# Mutating a minibinder against a Micrococcaceae GntR family regulator

The starting design is a 90-residue minibinder that lays two β-strands alongside strands of its target, a GntR family transcriptional regulator from Micrococcaceae.

Target sequence: MVPPAITTVPSSMTAPPGWPVTRRPRLANGAPVSVDESWLPPHLLPDLLSSDLTGSLYRALGAAGHPVEQAEQTVEAAAASVETAALLGIAPGAPVLLFKRRSFTGTEEPGTPIEYAISTYRSDRYQVSMRLALG

Starting design: SDDAVIVSVEIPLDADGNYFVIELRANGTLTIYLANEDDPERERLDEAQIELTASTRIRARIRKKDGRVIVPVFVNDAEEPILVAVEDLN

In silico complex, binder last:
Amino acid sequence: MVPPAITTVPSSMTAPPGWPVTRRPRLANGAPVSVDESWLPPHLLPDLLSSDLTGSLYRALGAAGHPVEQAEQTVEAAAASVETAALLGIAPGAPVLLFKRRSFTGTEEPGTPIEYAISTYRSDRYQVSMRLALG
Amino acid sequence: SDDAVIVSVEIPLDADGNYFVIELRANGTLTIYLANEDDPERERLDEAQIELTASTRIRARIRKKDGRVIVPVFVNDAEEPILVAVEDLN
Repeated sequence: MVPPAITTVPSSMTAPPGWPVTRRPRLANGAPVSVDESWLPPHLLPDLLSSDLTGSLYRALGAAGHPVEQAEQTVEAAAASVETAALLGIAPGAPVLLFKRRSFTGTEEPGTPIEYAISTYRSDRYQVSMRLALG
Repeated sequence: SDDAVIVSVEIPLDADGNYFVIELRANGTLTIYLANEDDPERERLDEAQIELTASTRIRARIRKKDGRVIVPVFVNDAEEPILVAVEDLN
């Protein structure tokens, strides 16, 4: 018995309420290849603003005393929204890959959340590679 | 079938350049490797075939606990992982 429809309804990973977001397009050879969005706890922003956020976010979090010790990374295909398509210079509905991440400090279950991130890559030009570092 | 890698996730493990690589190929092959920055050869740790659809989600959970890194990998909302990698930290 037990069909898959009984187990759990899949839900998109969502940003914690009230966290501010940073949103940055990424370019390769002058053309946008992804849109990166990162939600961080409000109380960490002052420490992170004193860091070079153009480098590894995980390194900045570790230097601020919040090492990433657990993470969940998902990858899924999606159709580009109108807004995402405009930022990437692709047709609305064009295929994209969504890389969603929740990061946690602490080794307990559940850990303390310290980042939610979405990277949206156009999938028509590039193999997509992502590097995660634990602190 | 198409064996091109379409997604790669690298998980650094230690200061000696060791890392896990999770690769998804266009034909649905999902593989975890242990790799080192100074060695072109990779060690395949586990591999599975999955069905790729427009709704497929691949979820890797990365945990650092008790001197090791443990990475179970799930497809969609499955409760049991399809792959698991474990490596001791230096």

Binder strand 1 forms backbone hydrogen bonds with target Val128, Met130 and Leu132, while strand 5 pairs with target Glu69, Ala71, Gln73 and Val75. Nonpolar contacts and salt bridges accompany this pairing.

All structures and binding outcomes here are computed, not measured. Each round mutates the working design, the best binder so far, and is compared with it.

## 1. R57K

Binder Arg57, in the loop before strand 5, rests against target Glu76 and forms a salt bridge with it. Predicted binding verdict, R57K in the binder: steady.

Lys57 touches target Thr74 and Glu76 without the bridge, suggesting that this ion pair contributes little. The starting design remains the working design.

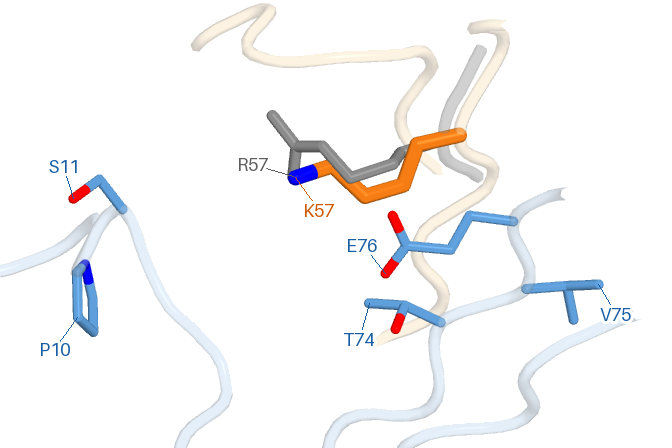
R57K near target Thr74, Val75 and Glu76, with the old side chain gray, the new one orange and target residues blue. Here and below, any dashes link polar atoms that lie close in one sampled model; the text goes by what most predictions agree on, which may be fewer bonds.

## 2. I6D

Binder Ile6 in strand 1 pairs through its backbone with target Val128. Introducing I6D lowers predicted affinity.

Asp6 keeps the pairing and meets target Gln127, but binder Val5 loses that neighbor, and binder Ser8 trades packing for a hydrogen bond at target Ser129. Aspartate suits β-strands poorly and may loosen this end. Ile6 stays.

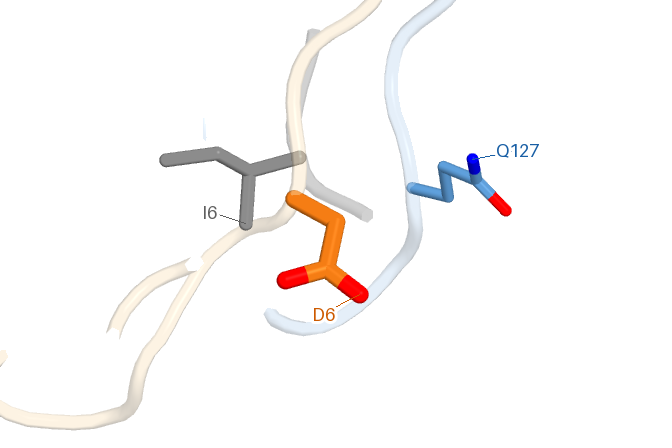
I6D beside target Gln127.

## 3. V5P/E10G

Binder Val5, in a loop, contacts target Gln127. Binder Glu10 in strand 1 pairs with target Met130 and Leu132 and salt-bridges to Arg131. V5P/E10G: a worse binder, by prediction.

Both replacements only graze the target. Binder Pro12 also loses target Arg131, and binder Arg61 its bridge to target Glu109. Flexible glycine may weaken the strand pairing, though proline could share the blame. Neither is kept.

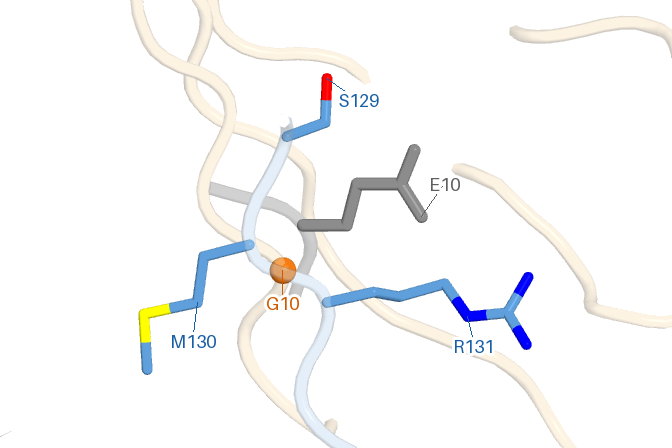
E10G with target Ser129, Met130 and Arg131.

## 4. I62L/K64R

In strand 5, binder Ile62 pairs with target Ala71 and nestles against Leu132 and Leu134. Binder Lys64 pairs with target Glu69 and hydrogen-bonds to the Gly135 backbone. Computed annotation for I62L/K64R: affinity-reducing.

Leu62 retains the same partners, but Arg64 misses target Gly135, and binder Val9 loses target Leu132. Either change of shape could matter, despite the conserved chemistry. Both are discarded.

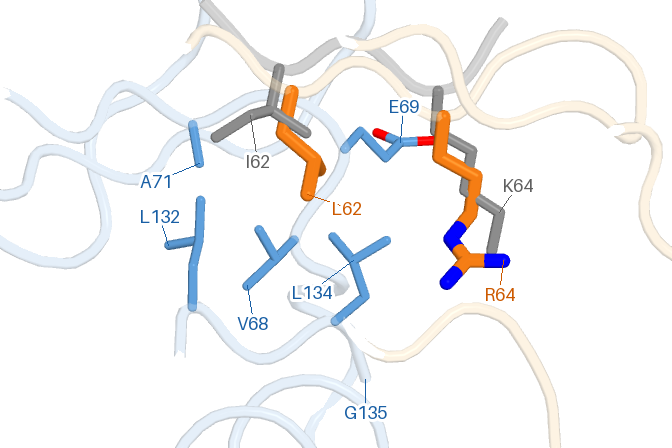
I62L/K64R among target Glu69, Ala71, Leu132, Leu134 and Gly135.

## 5. E37R/R57N

Binder loop residues Glu37 and Arg57 form salt bridges with target Arg131 and Glu76, respectively. Predicted binding verdict, E37R/R57N: worsened.

Arg37 puts positive charge beside target Arg131, and Asn57 hardly reaches the target, although binder Ile58 gains contact with target Val75. Repulsion is a plausible cause, but the mutations are not separated. Neither carries forward.

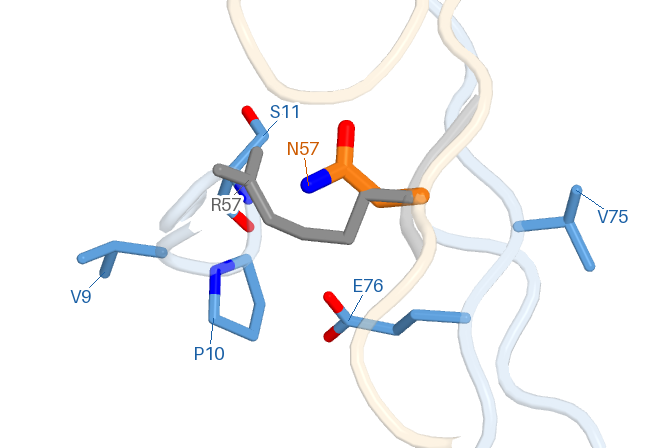
R57N near target Ser11, Val75 and Glu76.

## 6. I58Y

Binder Ile58 in strand 5 makes a backbone hydrogen bond with target Val75. Introducing I58Y lowers the expected affinity.

Tyr58 makes the same bond, so the contacts do not explain the loss. The ring may fit the binder's own fold less well. Ile58 stays.

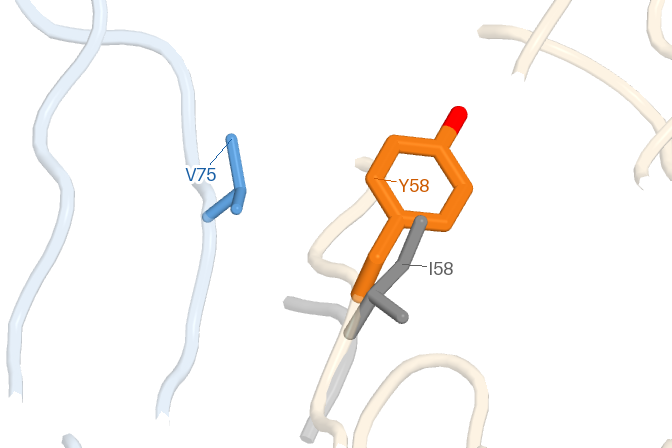
I58Y beside target Val75.

## 7. E10Y

Binder Glu10 combines backbone pairing with packing and a salt bridge at target Arg131. E10Y: no predicted change in binding.

Tyr10 preserves the pairing and lies against target Ser129 and Arg131, while binder Val69 gains target Leu134. This extra packing may offset the lost bridge. The working design keeps Glu10.

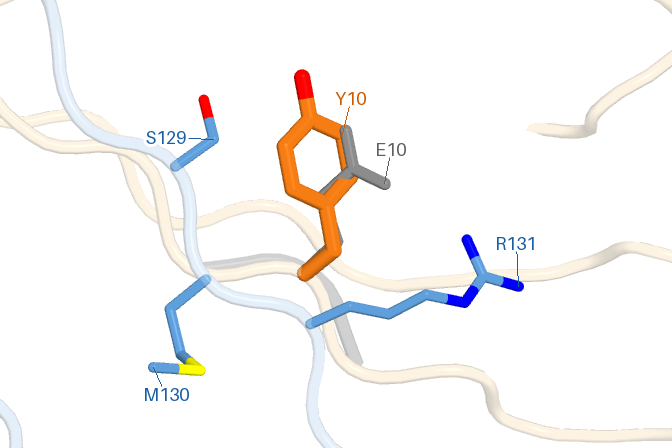
E10Y with target Ser129, Met130 and Arg131.

## 8. E10D

This mutation shortens binder Glu10, the salt-bridge partner of target Arg131, by one methylene. Computed annotation for E10D: affinity-reducing.

Asp10 keeps the backbone bonds and touches target Arg131, but the bridge disappears. Since tyrosine is tolerated, reach and strand preference probably count for more than charge alone. The mutation is dropped.

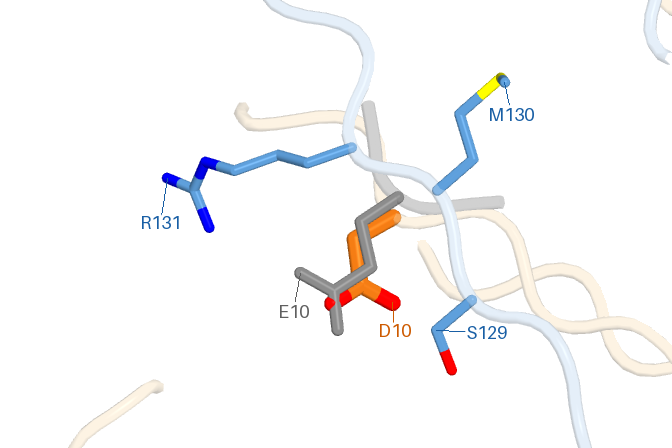
E10D with target Ser129, Met130 and Arg131.

## 9. P72D

Binder Pro72 lies in strand 6 and has no consistent contact with the target. Predicted binding verdict, P72D: improved.

Asp72 also stays off the interface. Elsewhere, binder Ser8 swaps packing for a hydrogen bond at target Ser129, binder Lys64 settles against target Glu69, and binder Val9 loses target Leu132. These shifts offer no clear explanation, though replacing proline restores a backbone NH and may relax the sheet. P72D joins the working design.

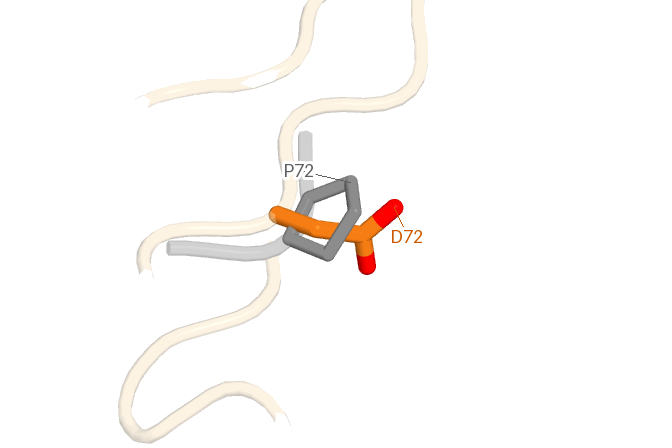
P72D, with no target residue close enough to draw.

## 10. E10V/I62H

In the working design, binder Glu10 pairs with target Met130 and Leu132, while binder Ile62 pairs with target Ala71 and contacts Leu132 and Leu134. Introducing E10V/I62H sharply lowers predicted affinity.

Val10 loses the backbone bonds. His62 holds target Ala71 and Leu134 but not Leu132, and binder Lys64 releases target Gly135. Disrupted pairing and a polar ring among leucines could both contribute. Neither mutation is kept.

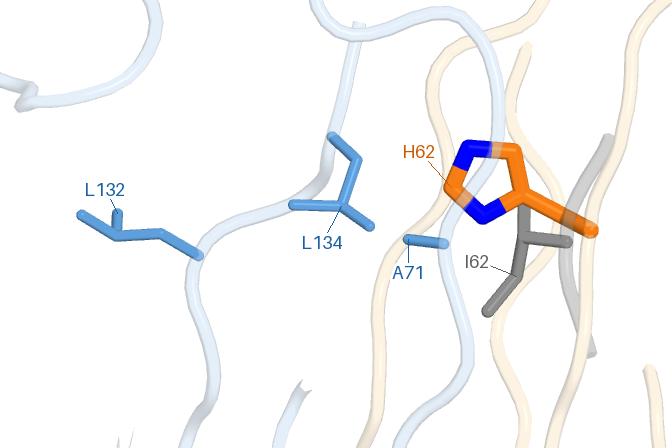
I62H among target Ala71, Leu132 and Leu134.

## 11. R57K

Binder Arg57 now leans on target Glu76 without a salt bridge. R57K: no change in modelled binding.

Lys57 contacts target Thr74 and Glu76, so either long, basic side chain seems adequate here. Arg57 stays.

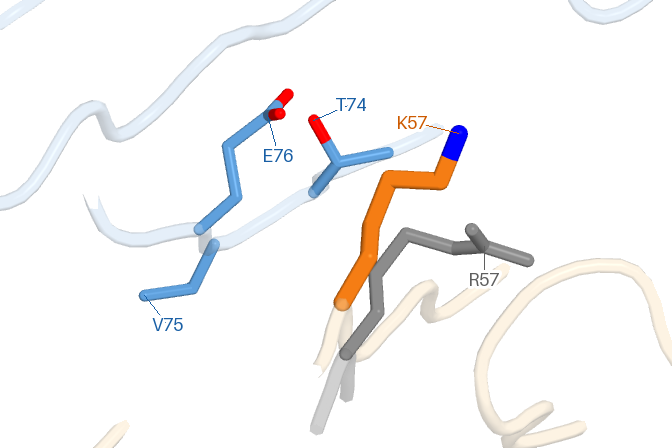
R57K near target Thr74, Val75 and Glu76.

## 12. P12E/A60E

Binder Pro12 in strand 1 touches target Arg131 and Ala133. Binder Ala60 in strand 5 pairs with target Gln73. Computed annotation for P12E/A60E: affinity-enhancing.

Glu12 keeps proline's contacts, salt-bridges to target Arg59 and Arg131, and adds a backbone hydrogen bond with target Leu132. Glu60 gains a further hydrogen bond to target Gln73. Binder Ile11 now reaches target Leu134, while binder Ser8 loses its bond to target Ser129.

Longer strand pairing, complementary charge and the new polar bond are all plausible contributors, and neither mutation can be credited alone. Both enter the working design.

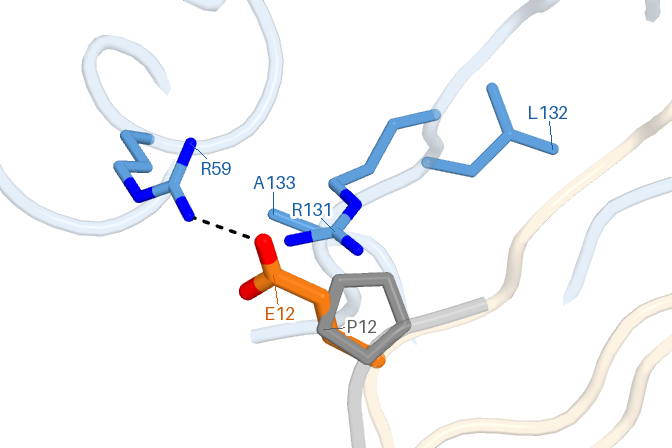
P12E with target Arg59, Arg131, Leu132 and Ala133.

## 13. Y19D/K64Y

Binder Tyr19 in strand 2 only brushes target Arg131. Binder Lys64 pairs with target Glu69, lies against it and Leu134, and hydrogen-bonds to Gly135. Predicted binding verdict, Y19D/K64Y: worsened.

Asp19 bridges to target Arg131, but binder Glu37 loses its own bridge there and binder Glu12 its packing, suggesting competition among the acids. Tyr64 lacks the bond to target Gly135, and binder Ile11 loses target Leu134. Either mutation could be responsible, and both are dropped.

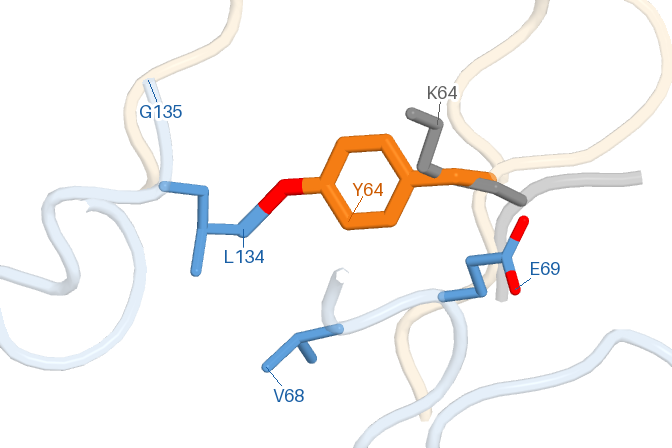
K64Y among target Val68, Glu69, Leu134 and Gly135.

## 14. V84H

Binder Val84 in strand 7 makes no lasting contact with the target. Introducing V84H leaves predicted affinity about the same.

His84 is likewise off the interface, which probably explains the tolerance. It is not adopted.

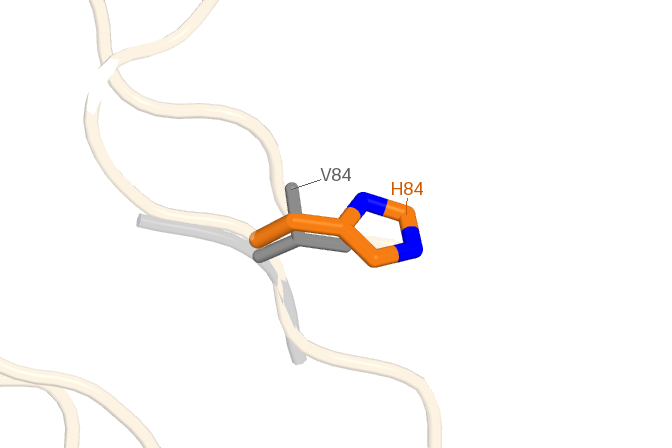
V84H, with no target residue near enough to show.

## 15. R57K

Binder Arg57 now rests against both target Thr74 and Glu76. R57K: no expected change in binding.

Lys57 touches the same residues and apparently does the same job. The working design is unchanged.

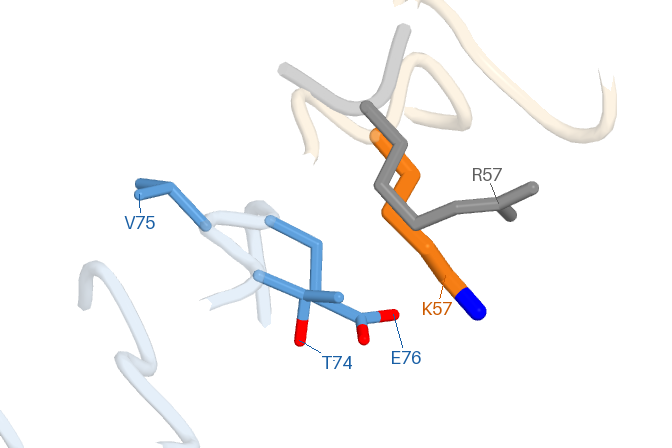
R57K beside target Thr74, Val75 and Glu76.

## 16. N36H/R57K

Binder Asn36 in strand 3 has no regular target partner, while binder Arg57 contacts target Thr74 and Glu76. Computed annotation for N36H/R57K: affinity-neutral.

His36 finds no partner either. Lys57 keeps the contacts and adds a bridge to target Glu76, again suggesting that this ion pair matters little. Neither is kept.

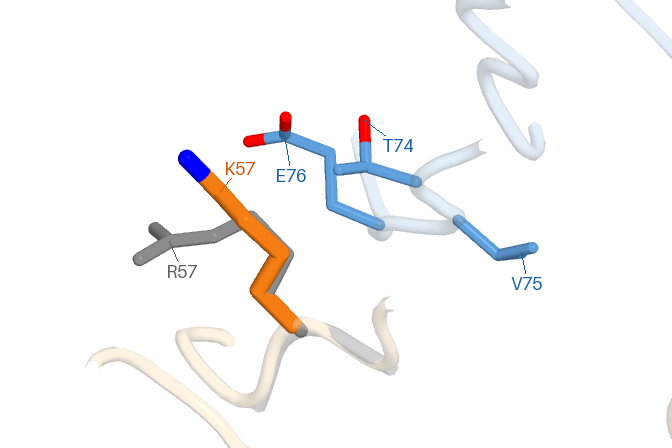
R57K with target Thr74, Val75 and Glu76.

## 17. R57K/R61K

Binder Arg57 lies against target Thr74 and Glu76, and binder Arg61 in strand 5 skims target Ala71 and Glu72. Predicted binding verdict, R57K/R61K: steady.

Lys57 bridges to target Glu76. Lys61 bridges to target Glu109 as binder Arg63 lets go of it, so that exchange probably gains nothing. Both arginines stay.

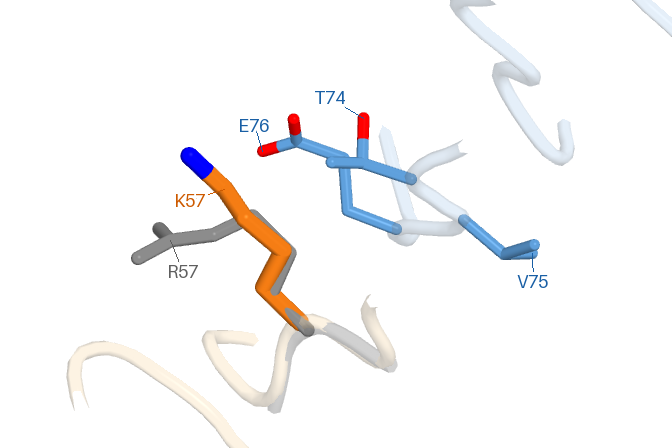
R57K alongside target Thr74, Val75 and Glu76.

## 18. S8V/Y19L

Binder Ser8 in strand 1 pairs with target Val128 and Met130, and binder Tyr19 lightly touches target Arg131. Introducing S8V/Y19L maintains predicted affinity.

Val8 retains the pairing and adds contact with target Gln127 and Ser129. Leu19 meets target Arg131, and binder Val9 meets target Met130. Nonpolar contact with mostly polar partners may simply be worth little. The pair is not adopted.

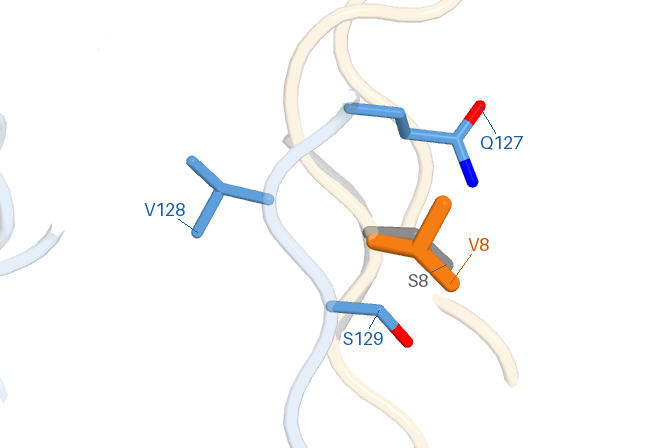
S8V with target Gln127, Val128 and Ser129.

## 19. R63M

Binder Arg63 in strand 5 lies against target Gln70 and salt-bridges to Glu109. R63M: no change in computed binding.

Met63 keeps target Gln70 but cannot form the bridge. Binder Lys64 and Lys65 gain packing against target Gly135 and Thr107, respectively, while binder Ile11 loses target Leu134 and Lys64 its packing against target Glu69. The bridge seems dispensable, or these shifts compensate. Arg63 stays.

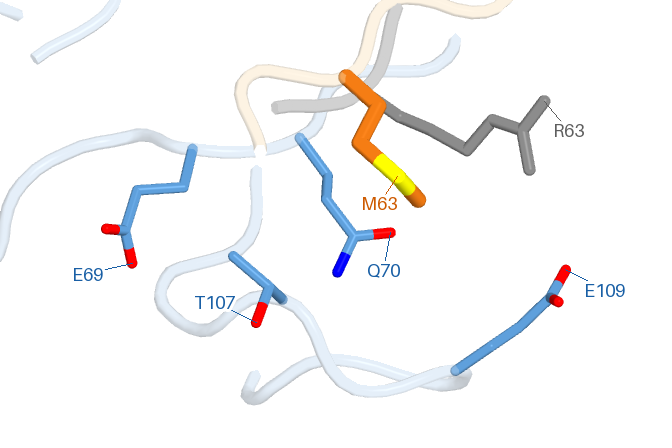
R63M among target Glu69, Gln70, Thr107 and Glu109.

## The final design and what the target favors

The best design overall carries P12E/A60E/P72D. It is predicted to bind far better than the starting design, and its interface is modelled with confidence.

Final design: SDDAVIVSVEIELDADGNYFVIELRANGTLTIYLANEDDPERERLDEAQIELTASTRIRERIRKKDGRVIVDVFVNDAEEPILVAVEDLN

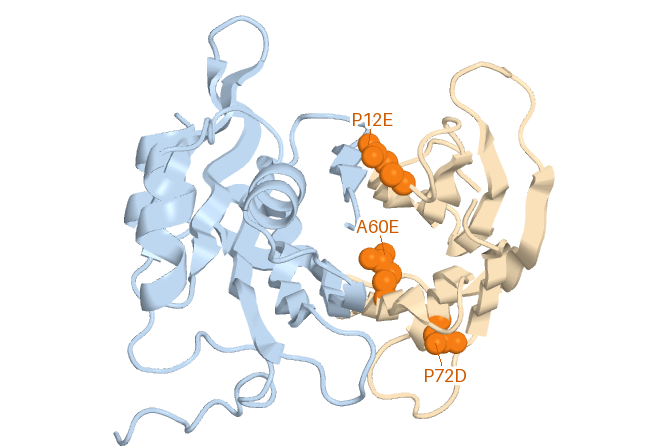
The final complex, with the target pale blue, the binder pale orange and side chains that differ from the start as orange spheres.

The predictions favor a binder that pairs along both target strands. Binder positions 6, 8, 10 and 12 bond to the backbone from target Val128 to Leu132, and positions 58, 60, 62 and 64 to that from target Val75 to Glu69. Isoleucine is preferred over aspartate at binder position 6 and over tyrosine at 58.

Side chains fare best with glutamate at binder positions 12 and 60, tested only together, facing target Arg59 and Arg131 and target Gln73, respectively. Binder position 10 favors a long side chain, glutamate or tyrosine, over aspartate. Away from the interface, aspartate is favored over proline at binder position 72.

On evidence from paired mutations, it is prudent to keep binder Ile62 against target Leu134, binder Lys64 within reach of target Gly135, and binder Glu37 beside target Arg131. The same evidence cautions against glycine or valine at binder position 10, and against placing positive charge or yet another acid near target Arg131. Salt bridges to target Glu76 and Glu109 come and go with little predicted effect.